User: How does this starting nanobody sit on its target, an AlpA family transcriptional regulator from Enterobacterales?

Target: MRELRDDSLVDMKFMVEDAGFTPKFFYSQIKAGKLKPPTKIGRASRWEYCDYKSWKQSYTQSSRTVN

Starting nanobody: EVQLLESGGGEVQPGGSLRLSCAASGFTVSSSVMSWYRQAPGKQREWVSVIYVLGSTFYAESVKGRFTISRDNAKNTLYLQMSSLRAEDTAVYYCAKVKGRDAYTNSLDNFYWGQGTLVTVKP

Reply: All structures and binding effects here are computed, not measured. Numbering runs sequentially along each chain, not by an antibody scheme.

The binder's V33 in CDR1 and Y52, V53, L54 and F58 in CDR2 lie against the target's helices, around D18, A19 and K56. In CDR3, R101 and Y104 reach target T22 and F25. Framework residues Y37, R45, W47 and W113, with CDR3's N106 and L108, hold the target's tail, S63 to N67. This design is the first baseline, and each step mutates the best design so far.

User: Does L54N+R101I push affinity up or down?

Reply: Far down, in the prediction. L54 rests on target F14, E17 and D18, and R101 on target T22. The variant has no reliable pose, so lost hydrophobic packing at 54 is only a possible cause.

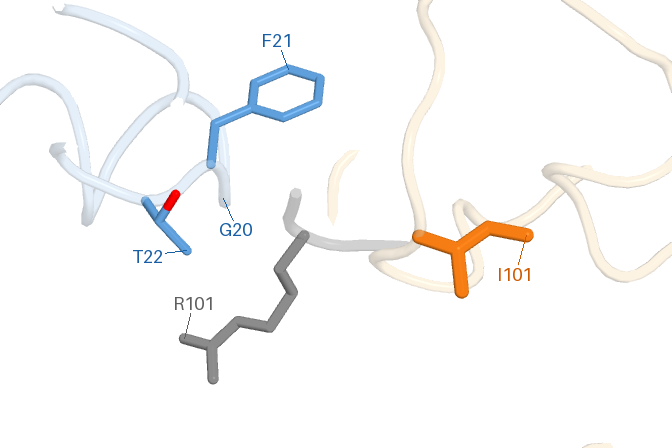
R101I overlaid on the baseline pose near target G20, F21 and T22, with the old side chain gray, the new one orange and target residues blue. The close-ups each come from a single predicted structure, whose polar contacts are dashed; some don't hold up in repeat predictions, and the text doesn't count them.

User: Estimate whether Y52L+A103R improves, impairs or maintains binding.

Reply: It likely impairs it severely. Y52 lies against target D18, A19 and K56 and hydrogen-bonds to T60, while CDR3's A103 grazes target F21. No dependable pose emerges; leucine may fill the ring's space poorly, or arginine may crowd the loop.

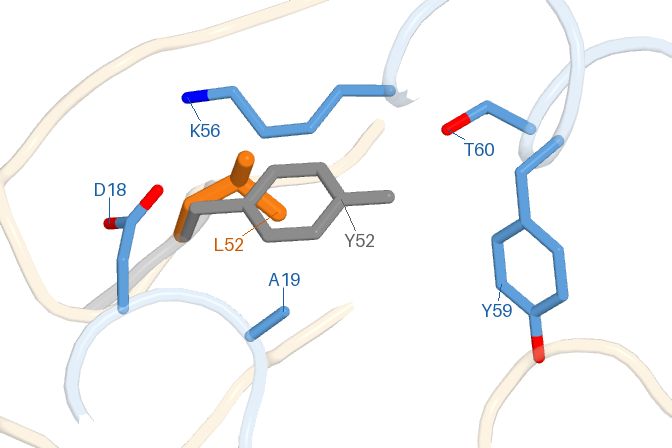
Y52L overlaid on the baseline pose near target D18, A19, K56 and T60.

User: Does V53Y+R101D reduce affinity?

Reply: Yes, predicted affinity falls sharply. V53 packs against target D18 and shares a backbone hydrogen bond with it. The variant's placement is uncertain, but a bulky tyrosine could disturb that pairing, and aspartate reverses the charge beside target T22.

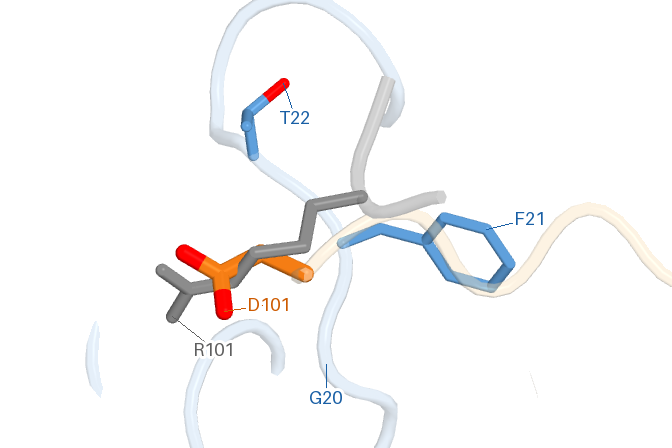
R101D overlaid on the baseline pose near target G20, F21 and T22.

User: Which way does L54D+Y104N move affinity?

Reply: Steeply down, as modelled, with no trustworthy pose. Side chains that cover target F14 and F25 both become smaller and more polar. Aspartate at 54 might also be repelled by target E17 and D18.

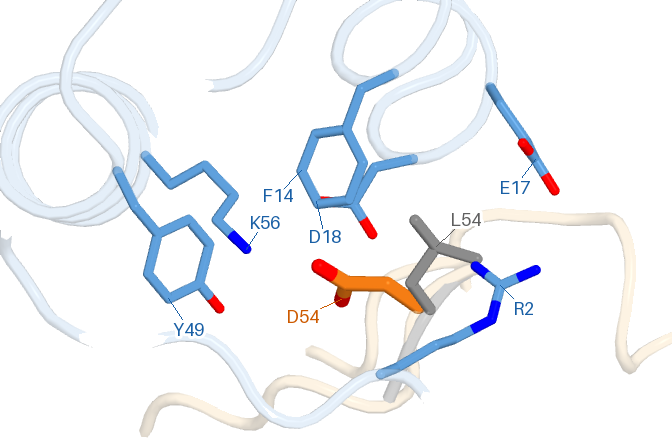
L54D overlaid on the baseline pose near target F14, E17 and D18.

User: What is your estimate for V33N+Y52D?

Reply: Binding is likely much impaired. V33 and Y52 both cover target A19, a small nonpolar residue that polar replacements probably suit poorly. The new contacts cannot be assigned with confidence.

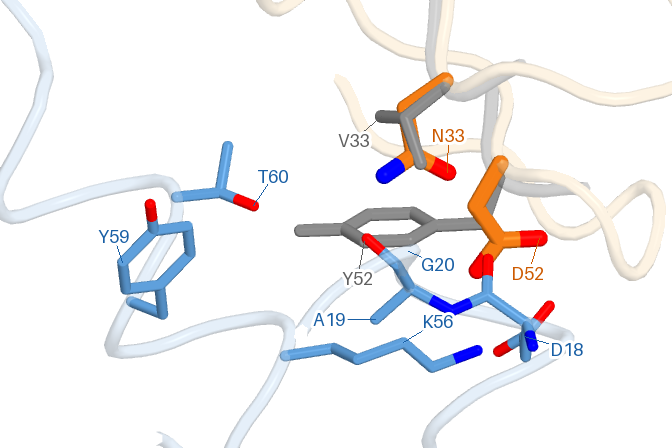
V33N+Y52D overlaid on the baseline pose near target D18, A19, K56 and T60.

User: Does V33W+F58L weaken binding?

Reply: Yes, greatly, according to the prediction, which settles on no clear pose. Tryptophan may be too large for valine's place against target A19, while leucine removes the ring lying along target K56 and Q57.

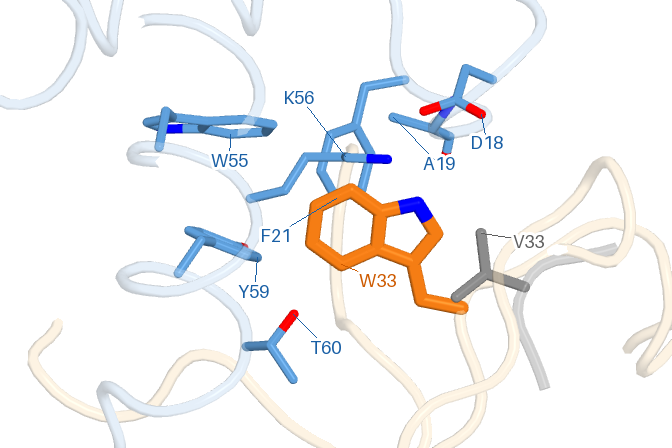
V33W with target A19, F21, W55 and Y59.

User: In your opinion, does F58W+A103Y send affinity up or down?

Reply: The computed direction is down, by a lot. Both side chains grow, one beside target K56 and Q57, the other near target F21. Crowding is plausible, though there is no firm pose to show it.

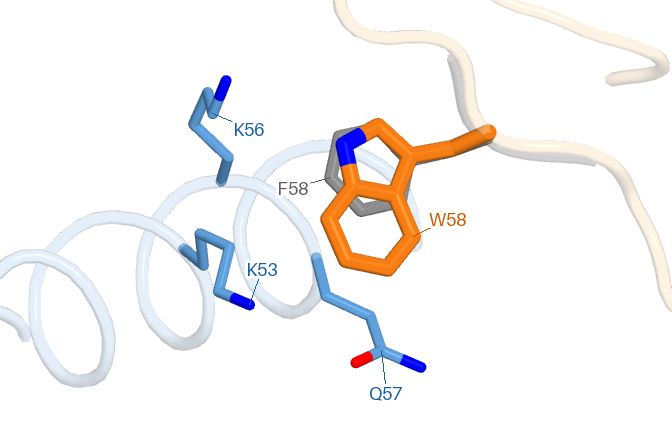
F58W with target K53, K56 and Q57.

User: Would V33T+S107T improve, impair or maintain binding?

Reply: It is expected to impair it heavily. Threonine puts a hydroxyl where V33 meets target A19, and adds a methyl where CDR3's S107 brushes target V66 and N67. The variant cannot be placed reliably, and these contacts hardly explain so large a loss.

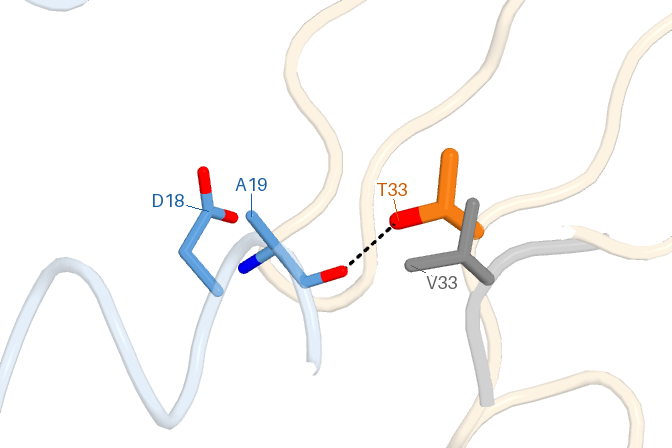
V33T with target D18 and A19.

User: Does A103G+T105G lower affinity?

Reply: No, it raises predicted affinity, and both mutations enter the baseline. In CDR3, T105 has no steady contact, whereas G105 hydrogen-bonds through its backbone to target S63. Position 103 still touches only lightly, but Y104 gains packing against target F21 and a backbone hydrogen bond to target Y59, and W47 reaches target Q61. Glycines flanking Y104 may let the loop settle closer.

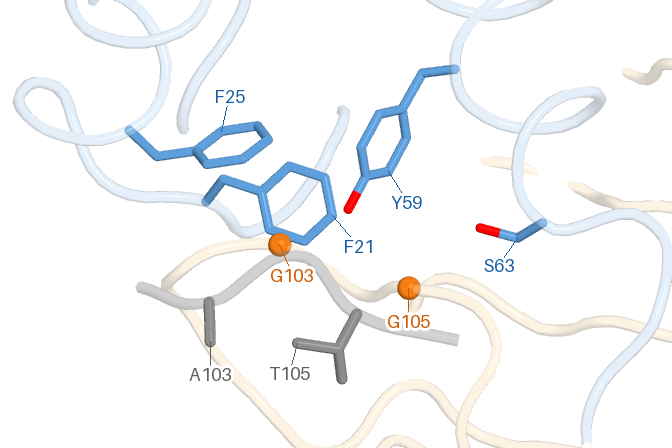
A103G+T105G with target F21, F25, Y59 and S63.

User: Is affinity pushed up or down by G55N+G100M?

Reply: Up, in the prediction, so both carry forward. In CDR2, N55 loses glycine's faint contact with target D18, and in CDR3, M100 skims target F21 as glycine does. Neighbouring R101 gains a hydrogen bond to the backbone of target G20. The mutated residues' own contacts don't explain the gain, which may come from loop shape.

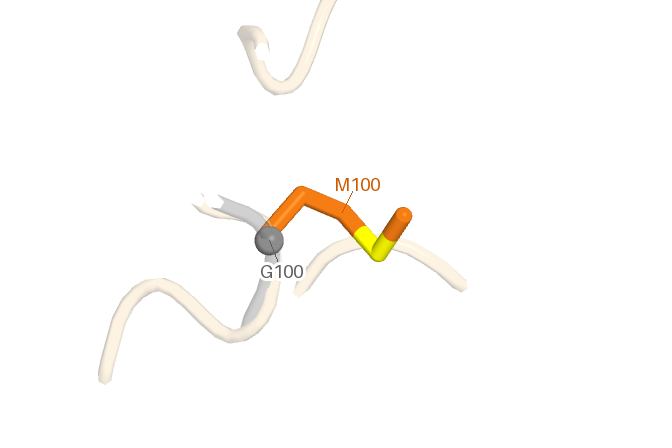
G100M, with no target residue close enough to be drawn.

User: Estimate the effect of Y52F+G105D on binding.

Reply: It likely impairs it, so the baseline stays. F52 keeps the ring's packing but cannot hydrogen-bond to target T60. D105 loses glycine's light contact with target Y59 and S63. Y104's bond to target Y59 and W47's packing against target Q61 also go, suggesting that the closer fit is partly undone.

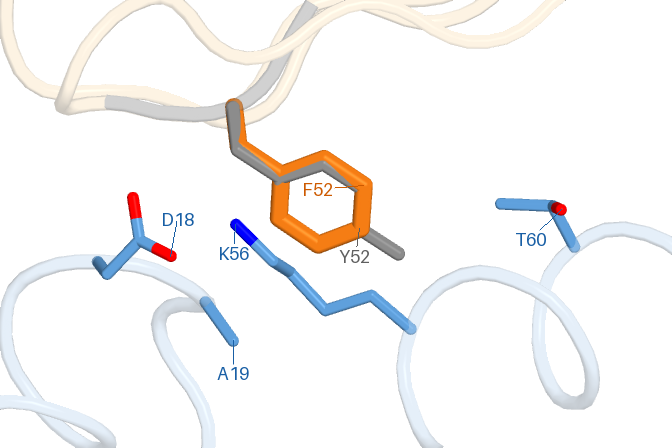
Y52F with target D18, A19, K56 and T60.

User: Does S107Y+F111V cost affinity?

Reply: Yes, a large loss is predicted. Both original CDR3 residues sit lightly against target V66. Y107 instead presses on target F21, Y59 and S63, and V111 makes no lasting contact. Y37 and R45 lose their packing against target V66, and R101 its bond to target G20, so the new contacts seem to come at the tail's expense.

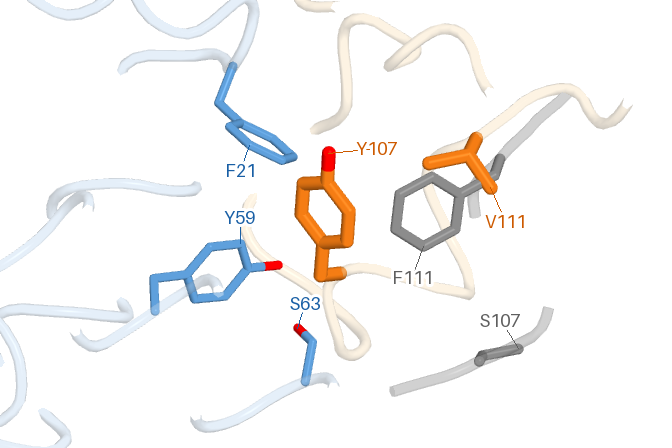
S107Y+F111V near target F21, Y59 and S63, with the old binder overlaid on the new pose.

User: Where does D102L+S107I take affinity, up or down?

Reply: Far down, as computed. CDR3's D102 only grazes target F21 and F25, as S107 does the tail. Hydrophobic replacements might reshape the loop, but without a credible pose the cause stays open.

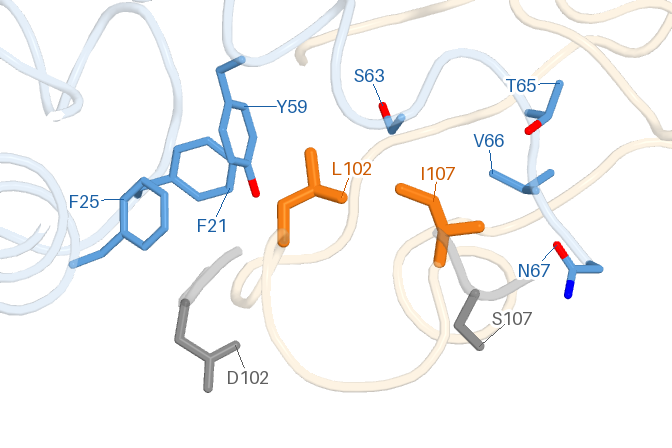
D102L+S107I overlaid on the baseline pose near target F21, F25, V66 and N67.

User: Should V53A+N106F improve, impair or maintain binding?

Reply: It likely impairs it greatly. A53 keeps the packing and backbone pairing with target D18. N106 pairs with the backbone of target N67, whereas F106 lies against target F21, Y59, T60 and S63. Framework Y37, Q44 and R45 lose contacts with target T65 and V66. Again, an added ring appears to compete with holding the tail.

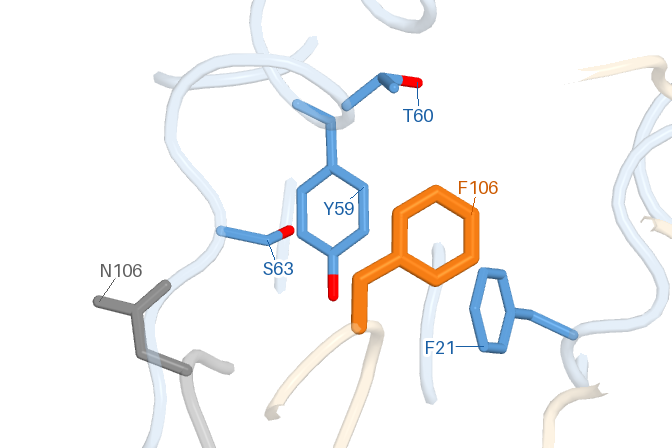
N106F near target F21, Y59, T60 and S63, with the old binder overlaid on the new pose.

User: Is affinity reduced by D102L+Y104Q?

Reply: Yes, the modelled drop is large, and no convincing pose remains. D102 touches little, but the baseline's Y104 nestles against target F21, Y59 and S63. Glutamine probably cannot replace that aromatic surface, though D102L may share the blame.

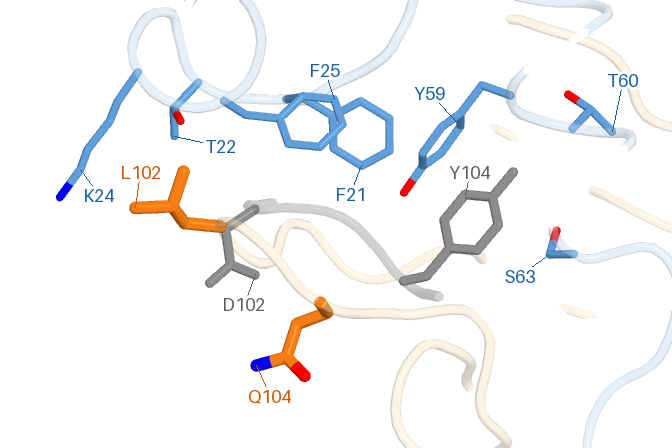
D102L+Y104Q overlaid on the baseline pose near target F21, F25, Y59 and S63.

User: What is your view of R101I+G103N: affinity up or down?

Reply: Sharply down, in the prediction. I101 keeps the backbone pairing with target T22 and meets F21, but loses the bond to target G20. N103 brushes only target F25. Y104 shifts onto target F25 too, giving up packing against F21 and S63 and its bond to Y59, which may account for the loss.

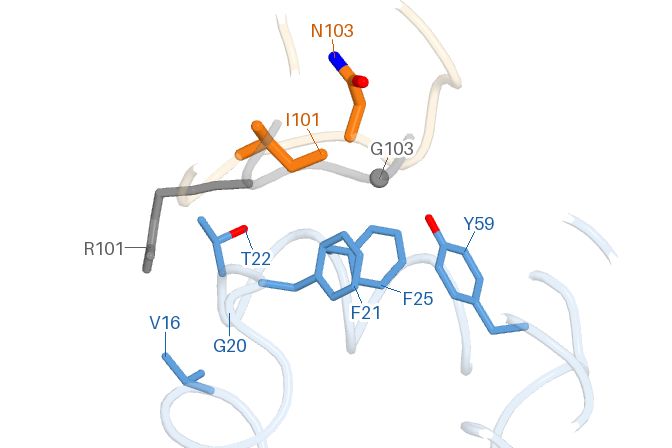
R101I+G103N with target G20, F21, T22 and F25.

User: How would you estimate binding with Y52Q+D102W?

Reply: Likely much impaired, with the pose unresolved. Glutamine removes the ring against target D18, A19 and K56, and tryptophan adds bulk near target F21 and F25. Either could be responsible.

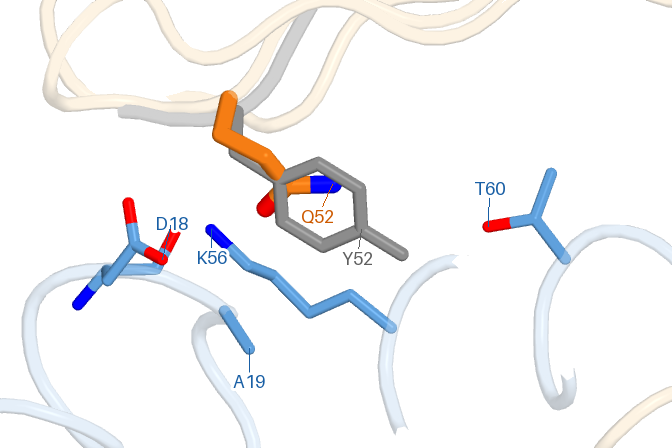
Y52Q overlaid on the baseline pose near target D18, A19, K56 and T60.

User: Does Y52F+L54F reduce affinity for the target?

Reply: No, it is predicted to raise it, and both join the baseline. F52 gives up the hydrogen bond to target T60 but stays against D18, A19 and K56. F54 keeps leucine's contacts with target F14 and D18 and also reaches E17. Its broader ring may suit that helix face, though neither mutation is tested alone.

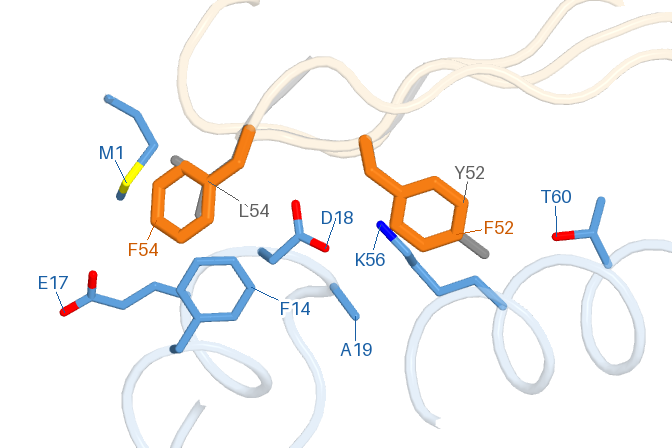
Y52F+L54F with target F14, E17, D18, A19, K56 and T60.

User: Which design ranks highest overall, and what does this target want from a binder?

Reply: The design carrying Y52F+L54F+G55N+G100M+A103G+T105G, which has a confidently modelled interface and far better predicted binding than the start.

Final nanobody: EVQLLESGGGEVQPGGSLRLSCAASGFTVSSSVMSWYRQAPGKQREWVSVIFVFNSTFYAESVKGRFTISRDNAKNTLYLQMSSLRAEDTAVYYCAKVKMRDGYGNSLDNFYWGQGTLVTVKP

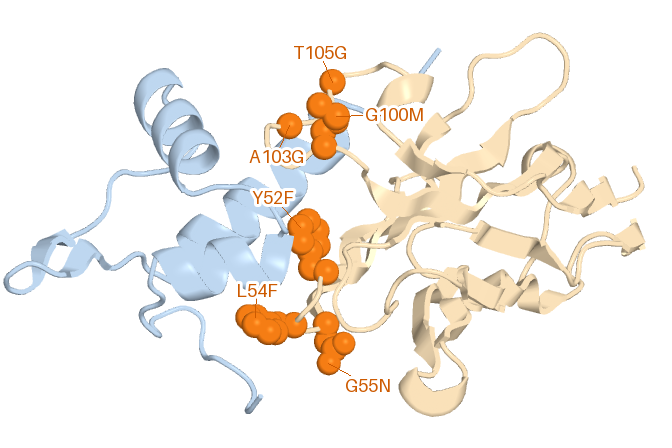
The whole final complex, with the target pale blue, the binder pale orange and side chains that differ from the start as orange spheres.

Because mutations come in pairs, preferences at single positions are inferences. Against the target's helices, the predictions favor compact valines at binder positions 33 and 53 and aromatic rings at 52, 54 and 58. Phenylalanine serves at all three, and the hydroxyl at 52 appears dispensable.

In CDR3, they favor R101 beside target G20 and T22, and Y104 against target F21, Y59 and S63, flanked by glycines. N55 and M100 accompany a gain despite little direct contact. Binder Y37, Q44, R45, W47, N106, L108 and W113 hold the target's tail through packing and backbone hydrogen bonds.

The predictions disfavor variants that remove the ring at binder position 52 or 104, put polar residues at 33 or 54, or enlarge 33, 53, 58, 102 or 103. They also disfavor those with a ring at 106 or 107, where new packing comes with lost contacts to the target's tail.